The target is the DUF4371 domain-containing protein from Dendrobium catenatum.

Target sequence: MAAETLGVILKDMDDSYFTILVDESRDVSMKEQLAIAVRYVDKLGQVIERFIGICHVSSINALALKASIEEVLAKHSLSIYRIRGQGYDGASNMRGEFNGLKALILKDNPQAFYIHCFSH

Starting minibinder: MSKEERKRKRKRAVKRTKKIKKLIAERNIPLSKRKKELLPKFIALYVMYADGDEDFAENNEEFAEELFKAGLTADDIQYFNLLVARLEKEQ

Backbone model:
């Protein structure tokens, strides 16, 4: 059910570009988790935002965050090279790692423009 | 940036804006009067600050600051960034 609904949403994107939005918090087990959403513009010029997954990171470093994001994106056949915006929100101690993540994403996709205040 | 380089970027921005406006009209994408006025500003600044690839991360904050000074909100910036990328990909 959920996979079919998200598959319809991904067809609506029509291989277009998206902004990745990542919200970090700790779950009840005190492990870091990332809530991942994509935001895109459909063929009618409307802004659409869809939650695509949660992942838990085993370590809080930029490479591990990037790998976790890539894994969630790959599950839905989304490429990091289609990212045209990035926005990260989380605890203040994550600021350095999010700055590192920003740089790693820009290295693979120089047009993945970062705007800090992408909170919903 | 030299006067000649700035002039070349302005010409490129005008040409790109005309193309994007034509695509918006052809696809019947509704833009408010406000967004119609902001679109050329977004494209001009994008051409100025973001058209090169190597140092985009270093230009990112300056680009955003100039866009805010031009009257764009964060939502406007994200919208235009995604819309323009989609329209140009479909060509």
């Amino acid at each position: 059910m959920a996979a079919e609904t998200l598959g319809v949403i991904l067809k609506d994107m029509d291989d277009s570009y998206f902004t990745i939005l990542v919200d970090e918090s700790r779950d009840v087990s005190m492990k870091e988790q990332l809530a991942i959403a994509v935001r895109y513009v459909d063929k009618l010029g409307q802004v659409i935002e869809r939650f695509i997954g949660i992942c838990h990171v085993s370590s809080i470093n930029a490479l591990a965050l990037k790998a976790s994001i890539e894994e969630v994106l790959a599950k839905h056949s989304l490429s990091i090279y289609r990212i045209r915006g990035q926005g990260y929100d989380g605890a203040s101690n994550m600021r350095g790692e999010f700055n590192g993540l920003k740089a790693l994403i820009l290295k693979d996709n120089p047009q993945a423009f970062y705007i800090h205040c992408f909170s919903h | 940036m030299s006067k000649e380089e700035r002039k070349r970027k302005r010409k490129r921005a005008v040409k790109r804006t005309k193309k994007i406006k034509k695509l918006i009209a052809e696809r019947n994408i509704p833009l408010s009067k406000r967004k119609k006025e902001l679109l050329p500003k977004f494209i001009a600044l994008y051409v100025m600050y973001a058209d090169g690839d190597e140092d985009f991360a270093e230009n990112n904050e300056e680009f955003a600051e100039e866009l805010f000074k031009a009257g764009l909100t964060a939502d406007d910036i994200q919208y235009f960034n995604l819309l323009v990328a989609r329209l140009e990909k479909e060509q």

The structures and binding effects described here all come from prediction, not from measurement.

## Round 1: R12K

Binder R12 sits in helix 1 and has no lasting contact with the target. In the R12K variant, the predicted interaction is preserved. The lysine also stays off the target, so this swap of positive side chains probably goes unfelt at the interface. The starting design remains the baseline.

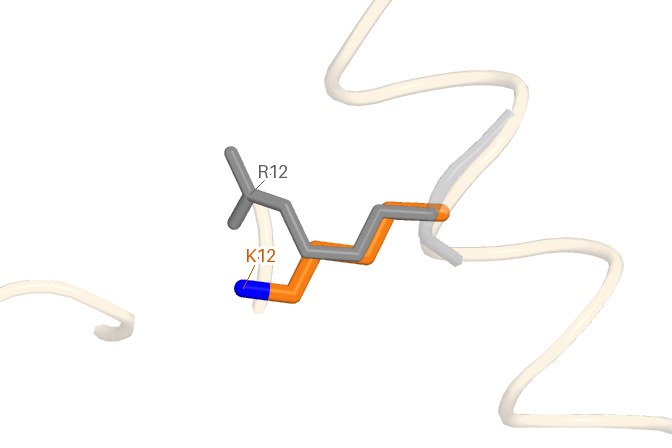
R12K, with the old side chain gray and the new one orange; target residues are blue in close-ups, but none is near enough to draw here. Dashes in these pictures mark polar contacts in a single prediction; the text counts only contacts that most of the models share.

## Round 2: L82W

Binder L82, in helix 4, nestles against target F18, Y40 and V41. With L82W in place, the target is predicted to be engaged far worse than by the baseline. The binder can no longer be placed reliably, so there are no new contacts to read. A likely explanation is that the large, rigid indole does not fit a space suited to leucine. L82 stays.

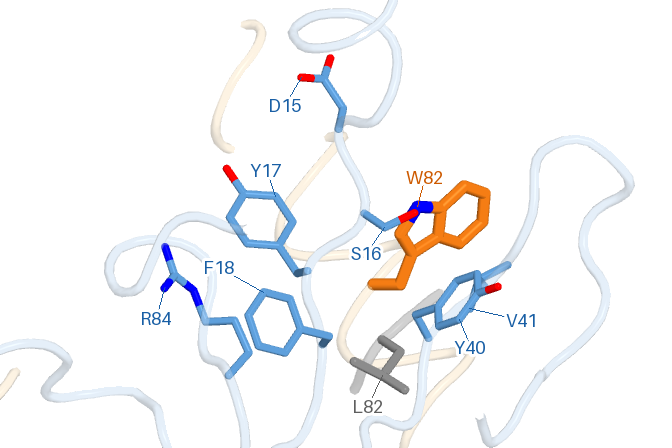
L82W with target D15, S16, Y17, F18, Y40, V41 and R84.

## Round 3: N60D

Binder N60, in helix 3, lies against target F113 and Y114 and hydrogen-bonds to the Y114 backbone. Relative to the baseline, N60D leaves the modelled association about the same. The aspartate trades those contacts for a salt bridge with target K102. Elsewhere, binder Y46 meets target F113, while binder I77 leaves target F113 and I115. Gains and losses may cancel, and the mutation is not kept.

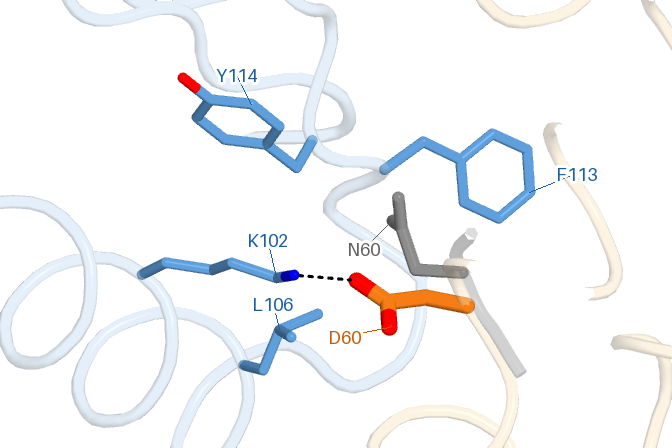
N60D with target K102, L106, F113 and Y114.

## Round 4: L83V

Binder L83, in helix 4, rests on target V41. The predicted grip of the L83V variant loosens. Valine still reaches V41, and binder D53 gains a hydrogen bond to target Q111, but packing is lost between binder I77 and target I115 and between binder Y79 and target G45. Valine is shorter, β-branched and less at home in a helix, so it may disturb how helix 4 sits. L83 stays.

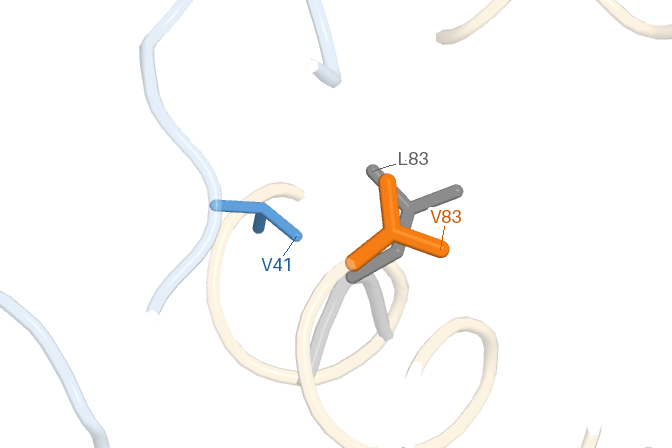
L83V beside target V41.

## Round 5: L82F

This mutation replaces the helix 4 leucine that contacts target F18, Y40 and V41. The L82F variant is expected to bind far more weakly than the baseline. As with tryptophan, no trustworthy arrangement of the complex emerges. Both aromatics are hydrophobic, so the results suggest that this site depends on leucine's size and shape as well as its nonpolar character. The baseline is unchanged.

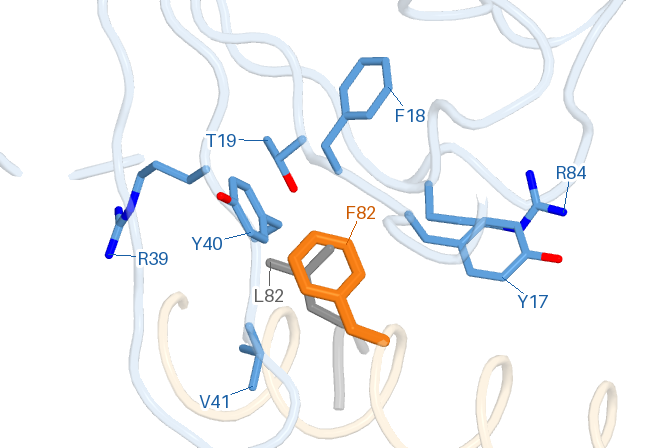
L82F with target Y17, F18, T19, R39, Y40, V41 and R84.

## Round 6: N60A

Alanine removes the amide of binder N60, the helix 3 residue that meets target F113 and Y114. Predicted binding after N60A: about unchanged. A60 makes no persistent contact. Binder Y46 gains a hydrogen bond to target Q111, while binder A57 and I77 lose target L106 and I115, respectively. The asparagine's contacts appear dispensable, but removing them brings no gain, and N60 stays.

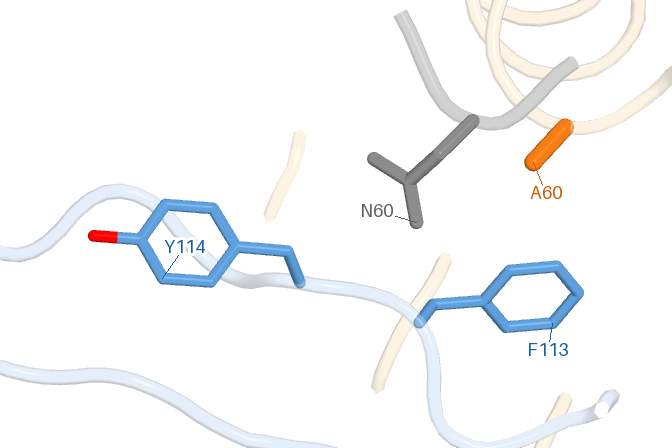
N60A with target F113 and Y114.

## Round 7: R86L

Binder R86, in helix 4, hydrogen-bonds to the backbone of target M13 and V41 and lies along target S16, D42 and K43. In the R86L variant, the computed interaction is preserved. Leucine touches only V41, and binder I77 and K89 lose target I115 and D15, respectively. Nonpolar packing may compensate, since exposed hydrogen bonds compete with water and often add little. The mutation is not kept.

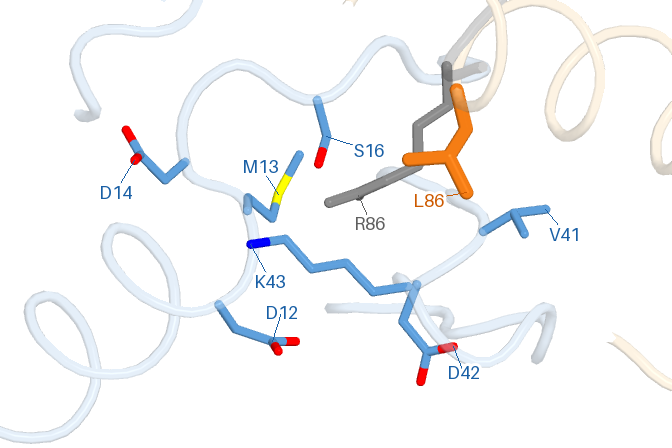
R86L with target D12, M13, D14, S16, V41, D42 and K43.

## Round 8: R86F

An aromatic ring replaces binder R86, which bonds to the target backbone at M13 and V41. With R86F in place, modelled engagement is worse than for the baseline. The ring contacts target V41, D42 and K43. Binder L82 picks up target R39, and binder Y79 loses its packing against target G45. Leucine gives up the same hydrogen bonds without penalty, so the ring's rigid bulk is the likelier cause. R86 stays.

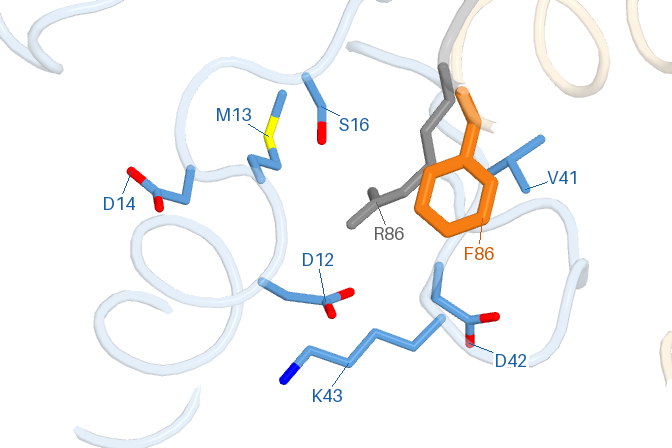
R86F with target D12, M13, D14, S16, V41, D42 and K43.

## Round 9: F56Q

Binder F56, in helix 3, covers target loop residues P110, Q111 and F113. Relative to the baseline, F56Q does not appreciably alter the predicted association. Glutamine keeps P110 and Q111 but lets go of F113, and binder Y46 gains a hydrogen bond to target Q111. An aromatic ring seems optional here. The baseline is unchanged.

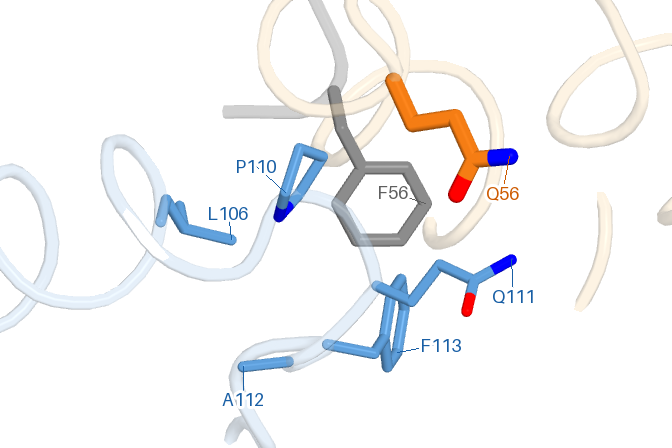
F56Q with target L106, P110, Q111, A112 and F113.

## Round 10: R86K

Lysine keeps the positive charge of binder R86, whose contacts span target M13, S16 and V41 through K43. The computed grip of the R86K variant neither tightens nor loosens. K86 hydrogen-bonds to target S16 and leans on V41 and D42. Together with the leucine and phenylalanine results, this suggests that the position tolerates nonaromatic chains, charged or not. R86 stays.

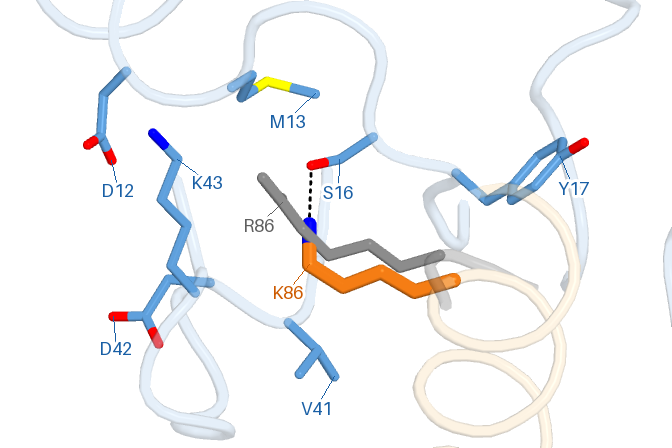
R86K with target D12, M13, S16, Y17, V41, D42 and K43.

## Round 11: K89T

Binder K89, near the end of helix 4, touches target D15 and Y17 and sits close to the like charge of target R82. The K89T variant is expected to bind on par with the baseline. Threonine rests against Y17 and hydrogen-bonds to it. That bond and the relief of repulsion may offset the lost D15 contact. The mutation is not kept.

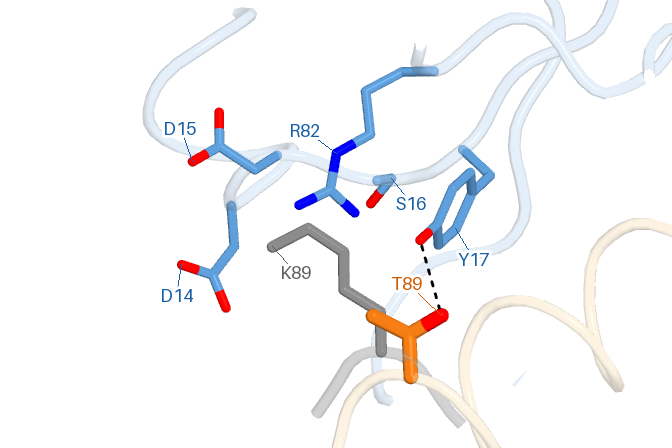
K89T with target D14, D15, S16, Y17 and R82.

## Round 12: K89M

Methionine puts an uncharged chain of similar length where binder K89 meets target D15 and Y17. Modelled binding after K89M: essentially unchanged. M89 lies along target D15, S16 and Y17. Neither neutral replacement helps, so repulsion from target R82 is probably a minor cost. K89 stays.

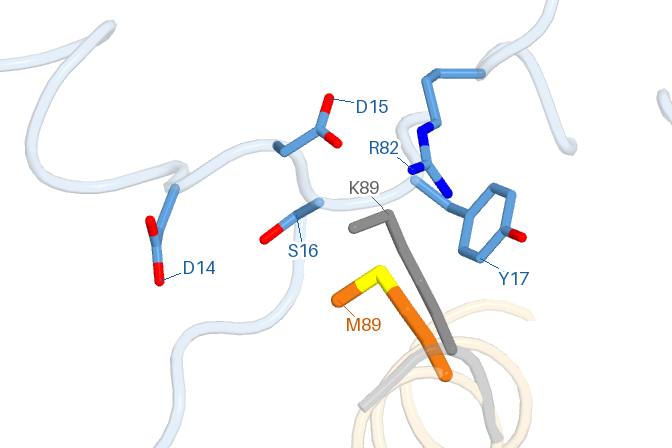
K89M with target D14, D15, S16, Y17 and R82.

## Round 13: A57L

Binder A57, in helix 3, contacts target L106. In the A57L variant, the predicted interaction holds at about the baseline level. Leucine loses L106 and only grazes target P110. The added nonpolar surface apparently finds no pocket to fill, and the mutation is not kept.

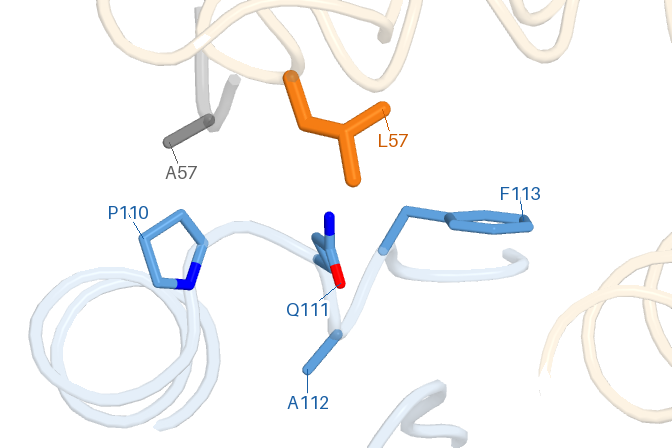
A57L, with the old binder laid onto the new pose, near target P110, Q111, A112 and F113.

## Round 14: Q78D

Binder Q78, in helix 4, sits against target T19, R39 and F118 and hydrogen-bonds to R39. With Q78D in place, the target is predicted to be engaged better than by the baseline. Aspartate forms a salt bridge with R39, hydrogen-bonds to T19, and fits against target T19, I115 and F118. The gain plausibly comes from a short carboxylate that can both complement the arginine's charge and accept a hydrogen bond from the threonine. Q78D is carried forward as the new baseline.

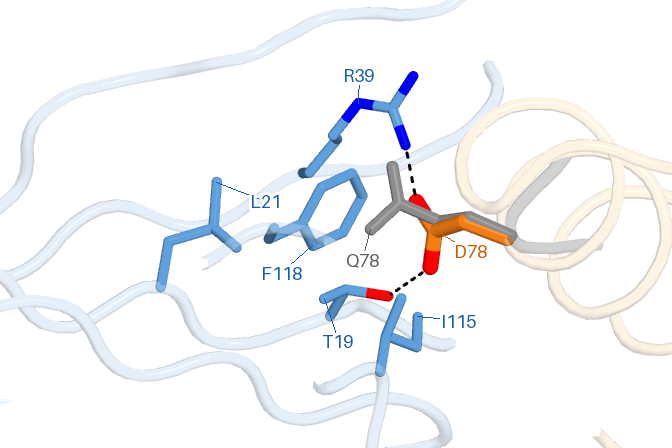
Q78D with target T19, L21, R39, I115 and F118.

## Round 15: Y49A

Binder Y49, in helix 2, makes no sustained contact with the target. Relative to the Q78D baseline, Y49A leaves the computed association much as it is. Alanine makes no contact either, and binder D78 loses its packing against target F118. Neither that packing nor the tyrosine ring seems essential to the modelled interface. Y49 stays.

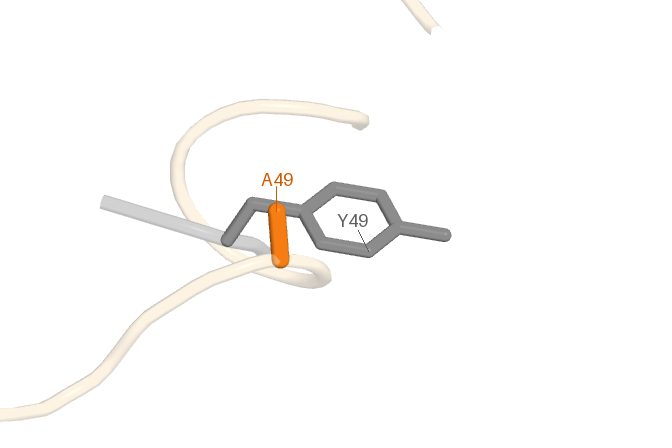
Y49A, with no target residue close enough to draw.

## Round 16: F68Y

Binder F68, in helix 3, just brushes target H116. The predicted grip of the F68Y variant tightens. Tyrosine's contact with H116 is equally faint, and the changes appear elsewhere. Binder R86 gains a salt bridge with target D14 and exchanges its hydrogen bond to target S16 for packing. Binder L83 leaves target V41, and binder K89 is no longer near target R82.

The local contacts do not explain the gain, though a small shift in how the binder sits may improve its charge pairing. F68Y joins Q78D in the baseline.

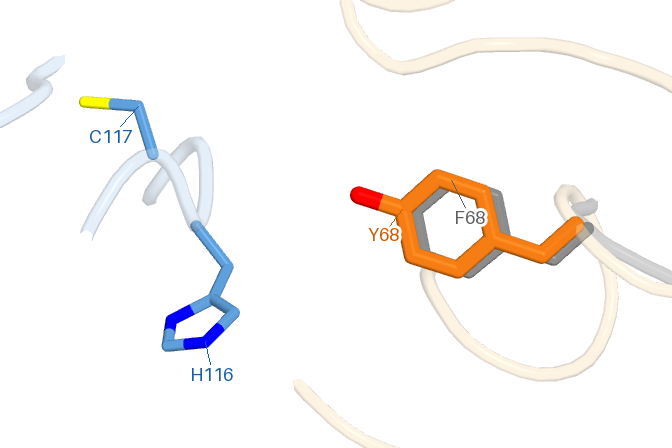
F68Y with target H116 and C117.

## Round 17: N60K

In the current baseline, binder N60 still meets target F113 and Y114 and bonds to the Y114 backbone. The N60K variant is expected to bind more weakly. Lysine finds no stable partner. Binder R86 loses its salt bridge with target D14, and binder K89 is again near target R82, although binder L82 and L83 gain target Y17 and V41, respectively.

Alanine and aspartate are tolerated in the starting design, so losing the amide is an unlikely explanation by itself. A long, positive chain near target K102 may be the trouble. N60 stays.

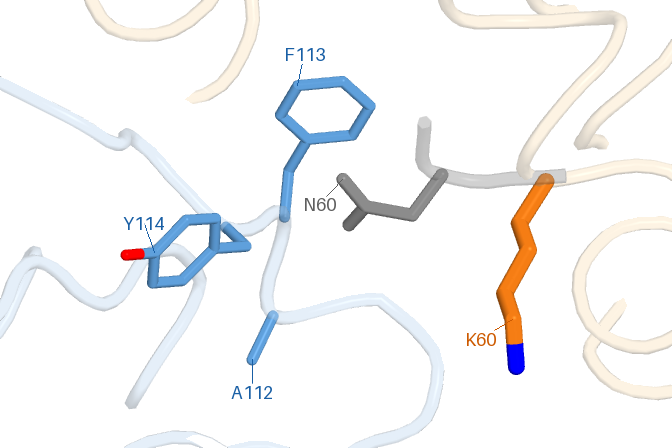
N60K with target A112, F113 and Y114.

## Round 18: E4K

Binder E4, in helix 1, has no regular partner on the target. Predicted binding after E4K: about the same. Lysine has no partner either, while binder L82 gains target Y17 and binder N60 loses its packing against target Y114. The charge reversal is probably too remote to matter, and it is not kept.

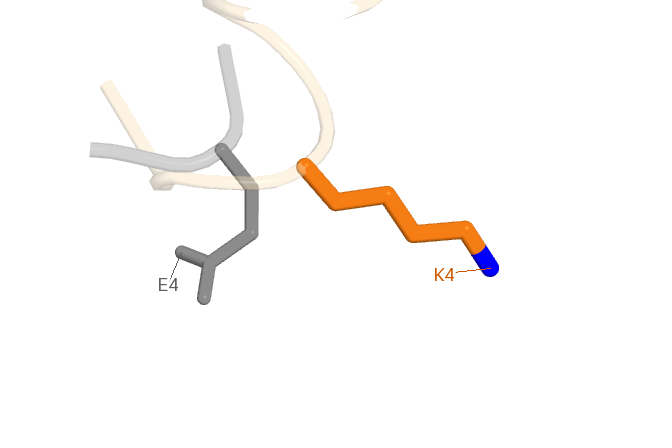
E4K, with no target residue close enough to draw.

## Final design

The best design is Q78D+F68Y. It is predicted to bind better than the starting minibinder, and its interface is modelled with confidence.

Final sequence: MSKEERKRKRKRAVKRTKKIKKLIAERNIPLSKRKKELLPKFIALYVMYADGDEDFAENNEEFAEELYKAGLTADDIDYFNLLVARLEKEQ

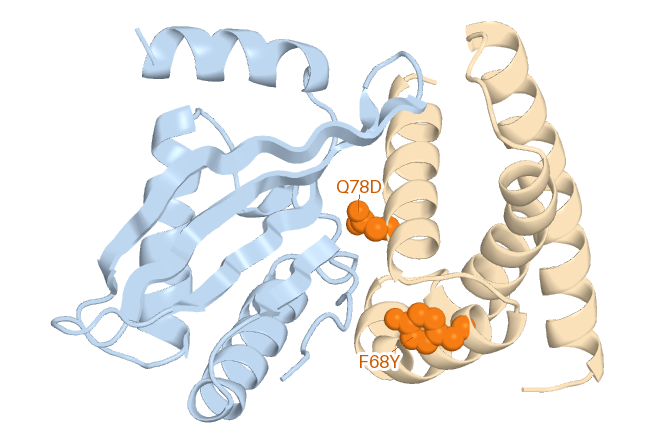
The final complex, with the target pale blue, the binder pale orange, and the side chains changed by Q78D+F68Y as orange spheres.

## What this target wants from a binder

The predictions favor an interface built on binder helix 4. They prefer leucine at position 82, against target F18, Y40 and V41, and aspartate over glutamine at 78, facing target R39 and T19. Leucine also fares better than valine at 83. Several untested residues surround these in the final model: binder D75 pairs with target R39, binder Y79 and I29 meet the region around target G45, binder N81 bonds to the target R84 backbone, and binder A85 rests on target Y17.

Helix 3 supplies a second patch, around target P110, Q111, F113 and Y114, which appears more forgiving. Binder position 56 accepts glutamine, 57 accepts leucine, and 60 accepts alanine or aspartate. Tyrosine is favored over phenylalanine at 68, for reasons that remain unclear. Toward the end of helix 4, arginine, lysine and leucine serve about equally at 86, as do lysine, threonine and methionine at 89. The mutations tried away from the interface, at binder positions 4, 12 and 49, make little predicted difference.

The predictions disfavor valine at binder position 83, phenylalanine at 86 and lysine at 60. Above all, they argue against a bulky aromatic in place of binder L82.